Biochemist: The target is a PIN domain-containing protein from Micromonosporaceae.

Target sequence: MSAPGSAGKTVLVFDTSAVLAWLLQEVNRWKRIDNVLKHPDVEAVLPAAAVAEVLYGAPMRGNTATRDELLVSMAAHLRVEPVTAEDGAWAGDRILESHRNPVVWPPEKKRKNSTLALGDGLVLAVAHRLRAPAVTFDAAWAKFRTMEFRLFNPYDVPNT

Starting minibinder: RKKTAWERQETPAAYFARRDRLYGPNGTLQSRRDAELYDRAADADAADLDDDDLVLTDEQDEERARRR

In silico complex, binder last:
């Protein structure tokens, strides 16, 4: 159950992959995020940890916007939420669990086991504290066998 | 401004109400359903994208793991 946001909106917490897909106009991804961000009933939240990852992730992937342009774009569409000490404690527990019971991929996928990175854990901690679903393109978040996370699946949103 | 196709289809609240009715409010069926949707999207992207995008995904995961 999603926590109500300001004026009765549904709060959704976006991770770095969702924001990067949107900023970089990744095919089959960015329009879905754009549609969610522009929905009048959505309050979009971006944890501060994800801001850091976007600021270095976007230029490393070829985005030419300046640091300040990236900050303006994010603030125009998402509310930045601070990360607390409680978030850190929660994230540490889940990251450790993800190493003890990682996502193991079928052999034909030829993928290394997946765990939660620090940024993943902090984004999920903020979503947990706000009682809000997370929005991500990272399939691993749906595949842990010992943890479950409430997701808003962007592939349920039309790409038009 | 024009409404998106999604705005005309359902609200976020209705989306979750429908999912909770079909799969239960939390639990394994929700996760399985999400995982299957991500898998279908990945298979479609692999058919349309070159191998470099798949390699970058693996490198992204490795980089995240190394940042600890």
């Amino acid at each position: 159950m999603s926590a109500p946001g300001s004026a009765g909106k549904t709060v959704l917490v976006f991770d770095t992959s969702a924001v990067l897909a949107w900023l970089l106009q990744e095919v089959n991804r960015w329009k879905r995020i754009d549609n969610v961000l522009k929905h009048p009933d959505v309050e979009a939240v971006l944890p501060a940890a994800a801001v850091a990852e976007v600021l270095y992730g976007a230029p490393m992937r070829g985005n030419t916007a300046t640091r300040d342009e990236l900050l303006v774009s994010m603030a125009a569409h998402l509310r930045v939420e601070p990360v607390t000490a409680e978030d850190g404690a929660w994230a540490g527990d889940r990251i450790l669990e993800s190493h003890r019971n990682p996502v193991v991929w079928p052999p034909e996928k030829k993928r290394k086991n997946s765990t939660l990175a620090l940024g993943d854990g902090l984004v999920l901690a903020v979503a947990h504290r706000l009682r809000a679903p997370a929005v991500t393109f990272d399939a691993a978040w749906a595949k842990f066998r010992t943890m479950e996370f409430r997701l808003f699946n962007p592939y349920d949103v039309p790409n038009t | 401004r024009k409404k998106t196709a999604w705005e005309r289809q359902e609200t976020p609240a209705a989306y979750f109400a429908r999912r909770d009715r079909l799969y239960g409010p939390n639990g394994t069926l929700q996760s399985r359903r999400d995982a299957e949707l991500y898998d279908r999207a990945a298979d479609a992207d692999a058919a349309d994208l070159d191998d470099d995008d798949l390699v970058l995904t693996d490198e992204q995961d490795e980089e995240r793991a190394r940042r600890r």

None of these binders has been made or tested; all structures and binding effects are predictions.

Say we engineer W6L into the binder. Gain, loss, or no real change in predicted binding?

Structural biologist: A large predicted loss. Trp6, in the binder's first helix, rests against target His39. With the smaller leucine, no reliable binding arrangement emerges, which suggests that the starting design depends on that ring.

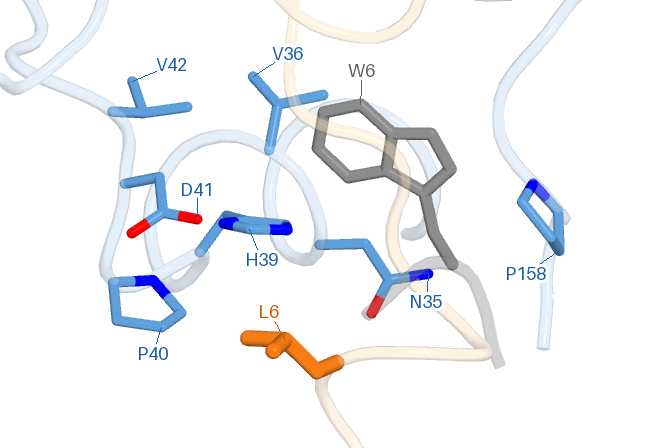
W6L overlaid on the earlier pose near target Val36, His39 and Pro158, with the old side chain gray, the new one orange and target residues blue. Each close-up shows one of several predicted models, with close polar atoms joined by dashes; the description keeps to bonds found in a majority of the models.

Biochemist: Is the target predicted to be bound less tightly after E10G?

Structural biologist: No, more tightly. Either residue in this binder loop only grazes target His39, but the binder shifts, and its Thr4 gains contacts with target Asp156 and Val157. Glycine's flexibility may permit the move, which costs binder Tyr15 a hydrogen bond to target Asn153. This variant becomes the baseline.

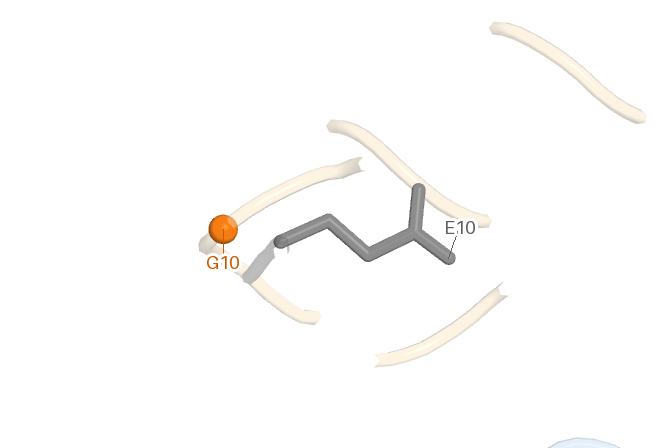
Close-up of E10G.

Biochemist: With D34I, would the modelled binder hold on more firmly?

Structural biologist: No, far less firmly in the prediction. Asp34, in the binder's third helix, hydrogen-bonds to target Asn153 through both backbone and side chain. Isoleucine keeps the backbone bond and nestles against target Ala142 and Leu151, but that apparently cannot replace the side-chain bond.

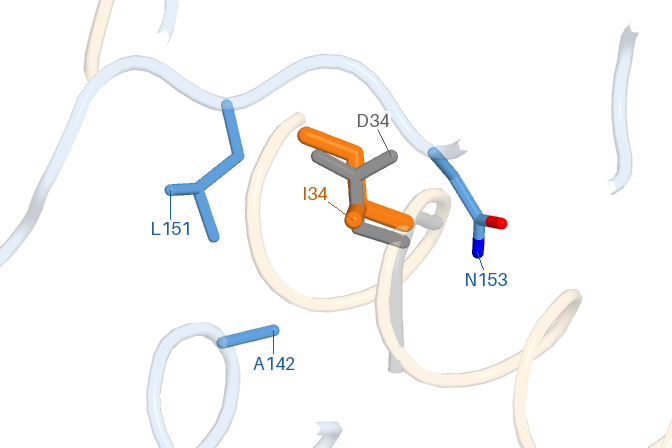
D34I with target Ala142, Leu151 and Asn153.

Biochemist: Is the E7M variant expected to bind less or more avidly than the baseline?

Structural biologist: Less avidly, as modelled. Binder Glu7 lies against target Pro158, which methionine hardly reaches. Binder Thr4 and Ala5 also lose packing on target Asp156, so the first helix probably sits less snugly.

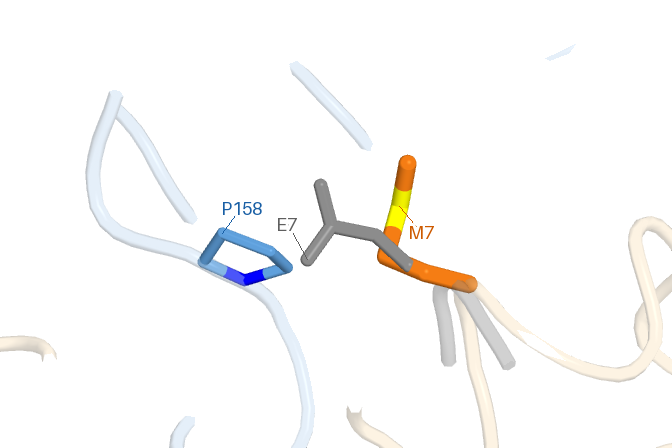
E7M beside target Pro158.

Biochemist: My colleague expects the L37Y variant to bind more poorly than the baseline. Is that so?

Structural biologist: Yes, it is predicted to bind far more poorly. Leu37, in the binder's third helix, fits against target Asn153, Tyr155 and Asp156. Tyrosine retains only Asn153, and binder Arg33 loses its salt bridge to target Asp156. The ring may be too bulky here.

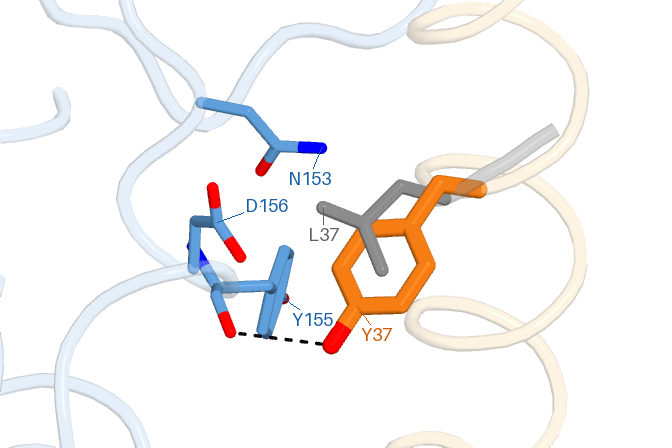
L37Y with target Asn153, Tyr155 and Asp156.

Biochemist: Does predicted binding survive D43L intact?

Structural biologist: Yes, it comes out about the same. Binder Asp43 only brushes target Lys109, and leucine finds no lasting partner, so little seems to be at stake. The baseline keeps aspartate.

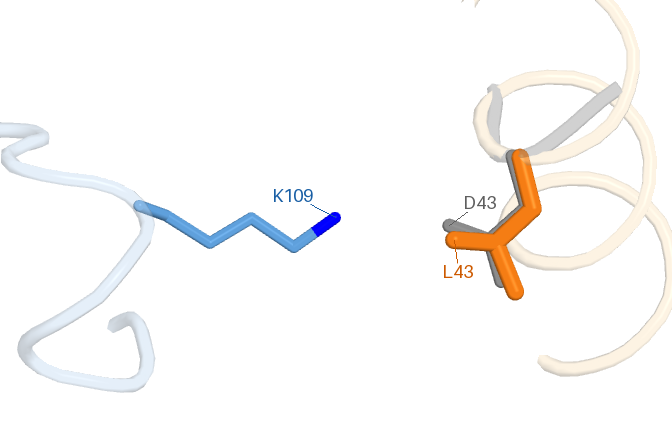
D43L near target Lys109.

Biochemist: Say we introduce Q30K. Gain, loss, or no real change?

Structural biologist: A predicted loss. Gln30, in the binder's third helix, makes glancing contact with target Arg150. Lysine puts a positive charge beside that arginine, and repulsion plausibly contributes.

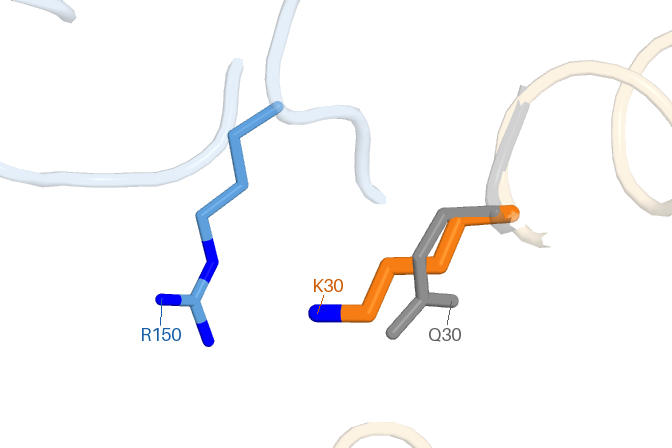
Q30K beside target Arg150.

Biochemist: Will the target be bound less tightly after D39P?

Structural biologist: Yes, far less tightly by prediction. Binder Asp39 forms a salt bridge with target Lys143, whereas the variant has no convincing docked position. Proline removes the charge and may also distort the third helix.

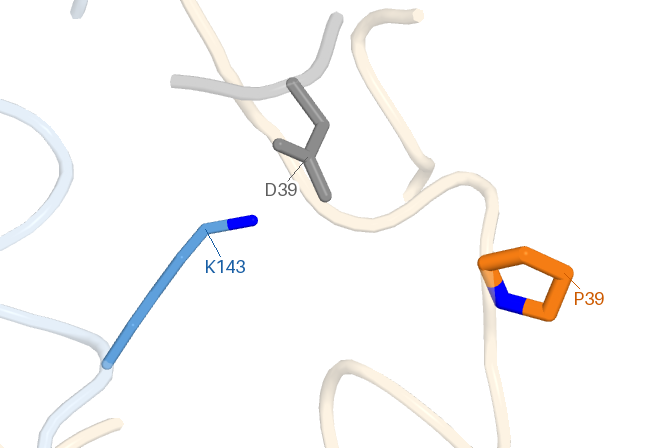
D39P overlaid on the earlier pose beside target Lys143.

Biochemist: With W6L on the present baseline, would the binder hold on more firmly?

Structural biologist: Yes, a firmer hold is predicted. Binder Trp6 now touches target Val36, His39, Phe152 and Val157. Leucine keeps all but Val36, along with a backbone hydrogen bond to target Asp156. Binder Ala5, Gly10 and Tyr15 gain hydrogen bonds to target Asp156, His39 and Asn153, respectively. The shift accompanying E10G probably explains why the same mutation now helps: a smaller side chain may let the repositioned helix settle. The baseline becomes W6L+E10G.

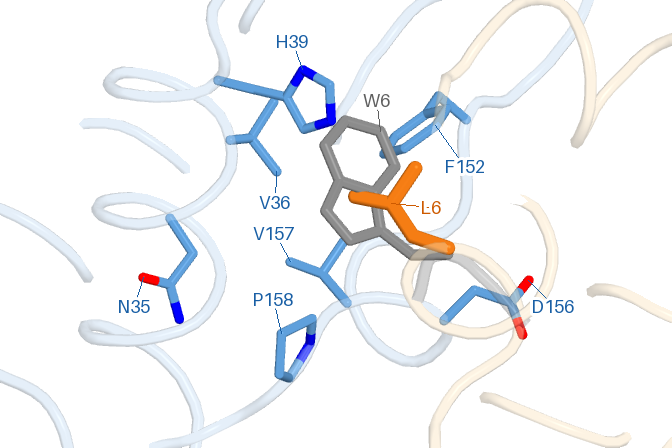
W6L with target Val36, His39, Phe152, Asp156 and Val157.

Biochemist: Does the D45Y variant bind less or more avidly than that baseline?

Structural biologist: Much less avidly, the prediction says. Asp45, in the binder's third helix, hydrogen-bonds to target Asn28. With tyrosine the binder's placement becomes uncertain, perhaps because a large ring cannot reproduce that short polar link.

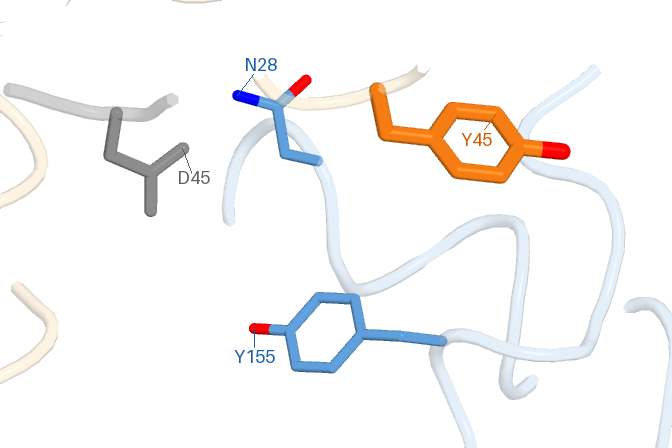
D45Y overlaid on the earlier pose near target Asn28 and Tyr155.

Biochemist: My colleague thinks L6V binds more poorly than the baseline. What is your opinion?

Structural biologist: The prediction agrees, by a wide margin. Binder Leu6 contacts target His39, Phe152 and Val157. Valine retains only Phe152 and loses the backbone bond to target Asp156. It may be too short, or branch too near the backbone.

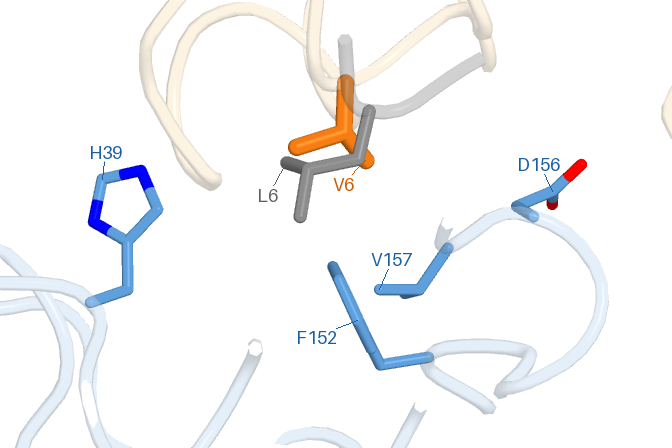
L6V with target His39, Phe152, Asp156 and Val157.

Biochemist: Does binding survive E7D intact?

Structural biologist: No, predicted binding weakens sharply. Unlike binder Glu7, which leans on target Pro158, aspartate has no stable contact. The binder moves, and its Thr4 loses target Asp156 and Val157. With charge unchanged here and methionine also unfavorable, both glutamate's reach and its polar end seem to matter.

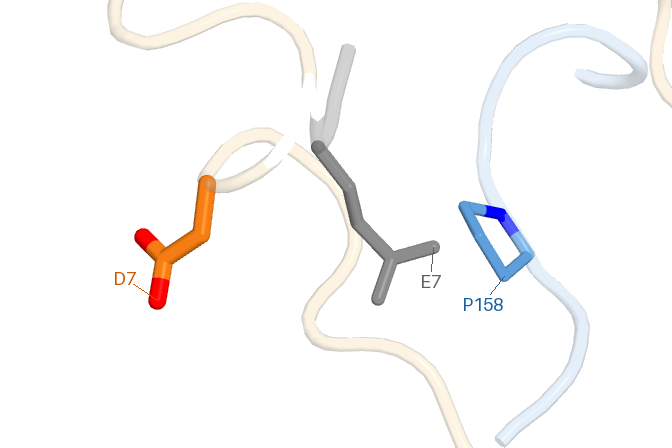
E7D near target Pro158.

Biochemist: Say we build in D39R. Gain, loss, or no real change?

Structural biologist: A large computed loss. In this baseline, binder Asp39 pairs with target Lys109, and arginine leaves no well-defined complex. Taken with the proline variant, this suggests that target Lys109 and Lys143 favor an acidic neighbor.

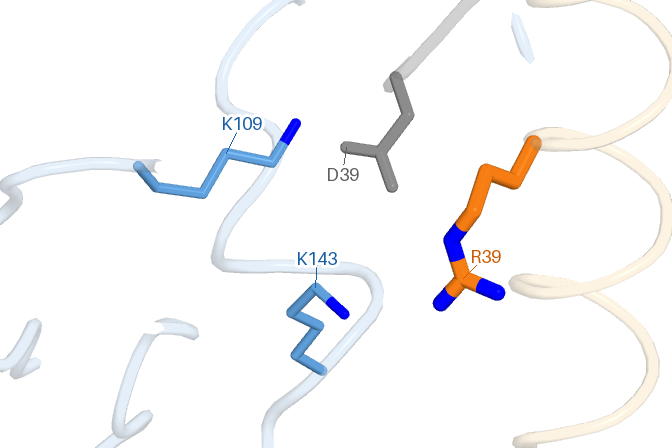
D39R overlaid on the earlier pose near target Lys109 and Lys143.

Biochemist: Will the target be held less tightly after A35L?

Structural biologist: Yes, far less tightly, as modelled. Binder Ala35 tucks against target Lys143, and with leucine the binder cannot be placed reliably. There may be room for only a small side chain at this point on the third helix.

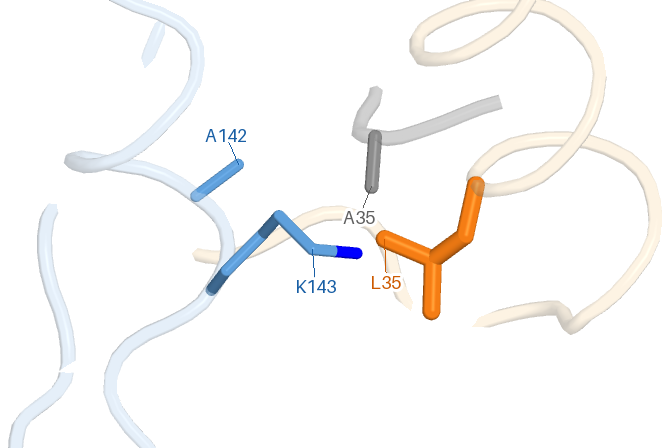
A35L with target Ala142 and Lys143.

Biochemist: Would Q30L give the binder a firmer hold?

Structural biologist: No, a much weaker one is predicted. Binder Gln30 merely skims target Arg150, yet leucine yields no credible docking. The contacts don't explain this, and charge repulsion cannot be the only constraint on this position.

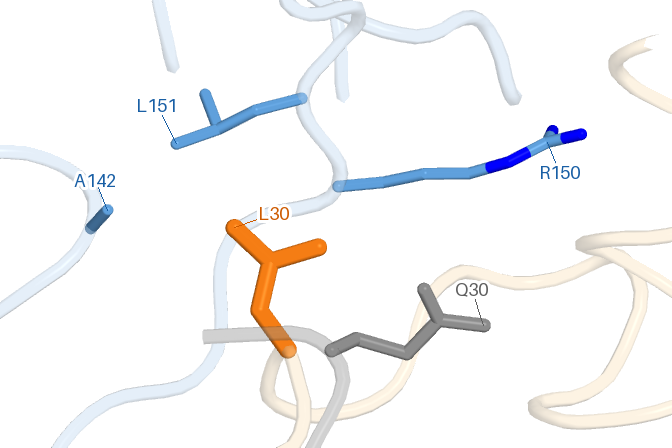
Q30L with target Ala142, Arg150 and Leu151.

Biochemist: Can you tell me whether the L54Q variant binds less or more avidly?

Structural biologist: Far less avidly in the prediction. Leu54, in a binder loop, lies against target Tyr155, and glutamine leaves the binding arrangement unresolved. A polar amide is probably a poor substitute for hydrophobic cover on that ring.

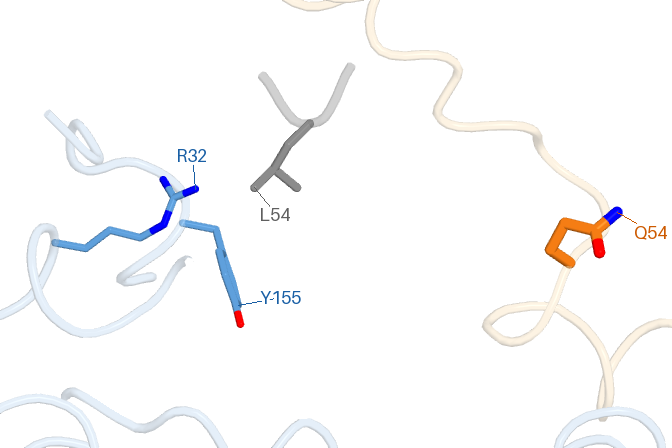
L54Q overlaid on the earlier pose near target Arg32 and Tyr155.

Biochemist: Is it true, as my colleague suspects, that L6I binds more poorly?

Structural biologist: Yes, computed binding is much poorer. Of binder Leu6's partners, target His39, Phe152, Asp156 and Val157, isoleucine keeps only Phe152. The binder shifts, and its Thr4 loses contacts too. Isoleucine matches leucine in size but branches next to the backbone like valine, so shape is the likely problem.

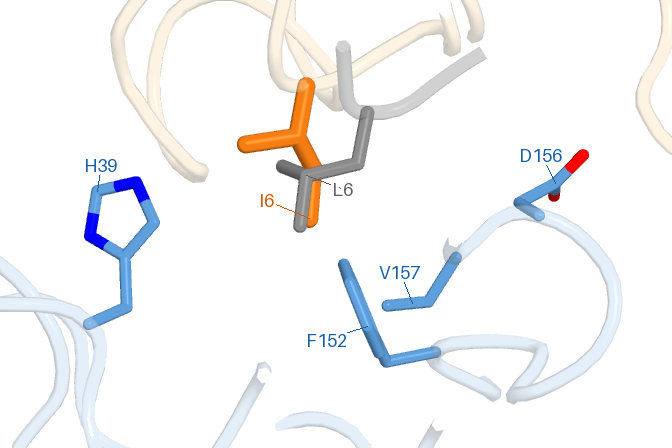
L6I with target His39, Phe152, Asp156 and Val157.

Biochemist: Does binding survive R18H intact?

Structural biologist: Yes, and it is predicted to improve. Neither residue at this position in the binder's second helix keeps contact with the target, so the effect seems indirect. Binder Thr28 gains a hydrogen bond to target Glu148, binder Asp39 switches from target Lys109 to Lys143, and binder Asp43 pairs with Lys109, while binder Leu6 loses target His39. Why histidine prompts this is unclear. The mutation joins the baseline.

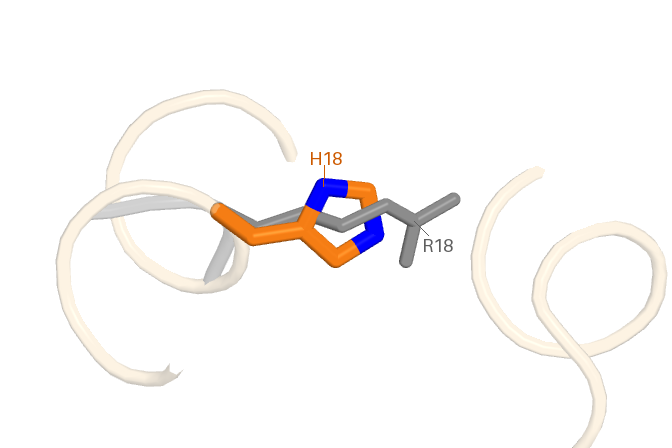
Close-up of R18H.

Biochemist: Which design comes out best overall?

Structural biologist: W6L+E10G+R18H, which is predicted to bind far better than the start and has a confidently modelled interface.

Its sequence: RKKTALERQGTPAAYFAHRDRLYGPNGTLQSRRDAELYDRAADADAADLDDDDLVLTDEQDEERARRR

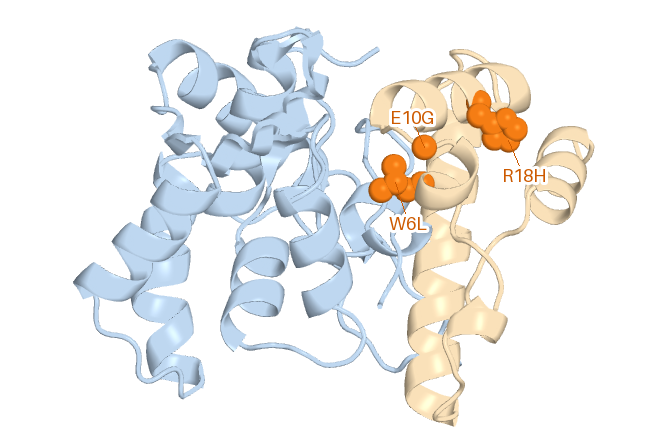
The final complex, with the target pale blue, the binder pale orange and side chains that differ from the start as orange spheres.

Biochemist: So what does this target want from a binder?

Structural biologist: The predictions favor close packing along the target from Leu151 to Pro158. On the binder, that means Leu6 once Gly10 is present, Glu7 against target Pro158, and Leu37 and Leu54 against target Tyr155. The binder's aromatic Tyr15, Phe16 and Tyr38 also make broad contacts, though no variant tests them.

Around this core, they favor binder Asp34 and Asp45 hydrogen-bonding to target Asn153 and Asn28, an acid at binder position 39 facing the target's lysines, and a small Ala35. Binder Gln30 and His18 are preferred despite little or no direct contact.

They disfavor valine or isoleucine at binder position 6, extra bulk at 35 or 37, proline at 39, positive charge beside the target's basic residues, and trading hydrogen bonds for hydrophobic bulk.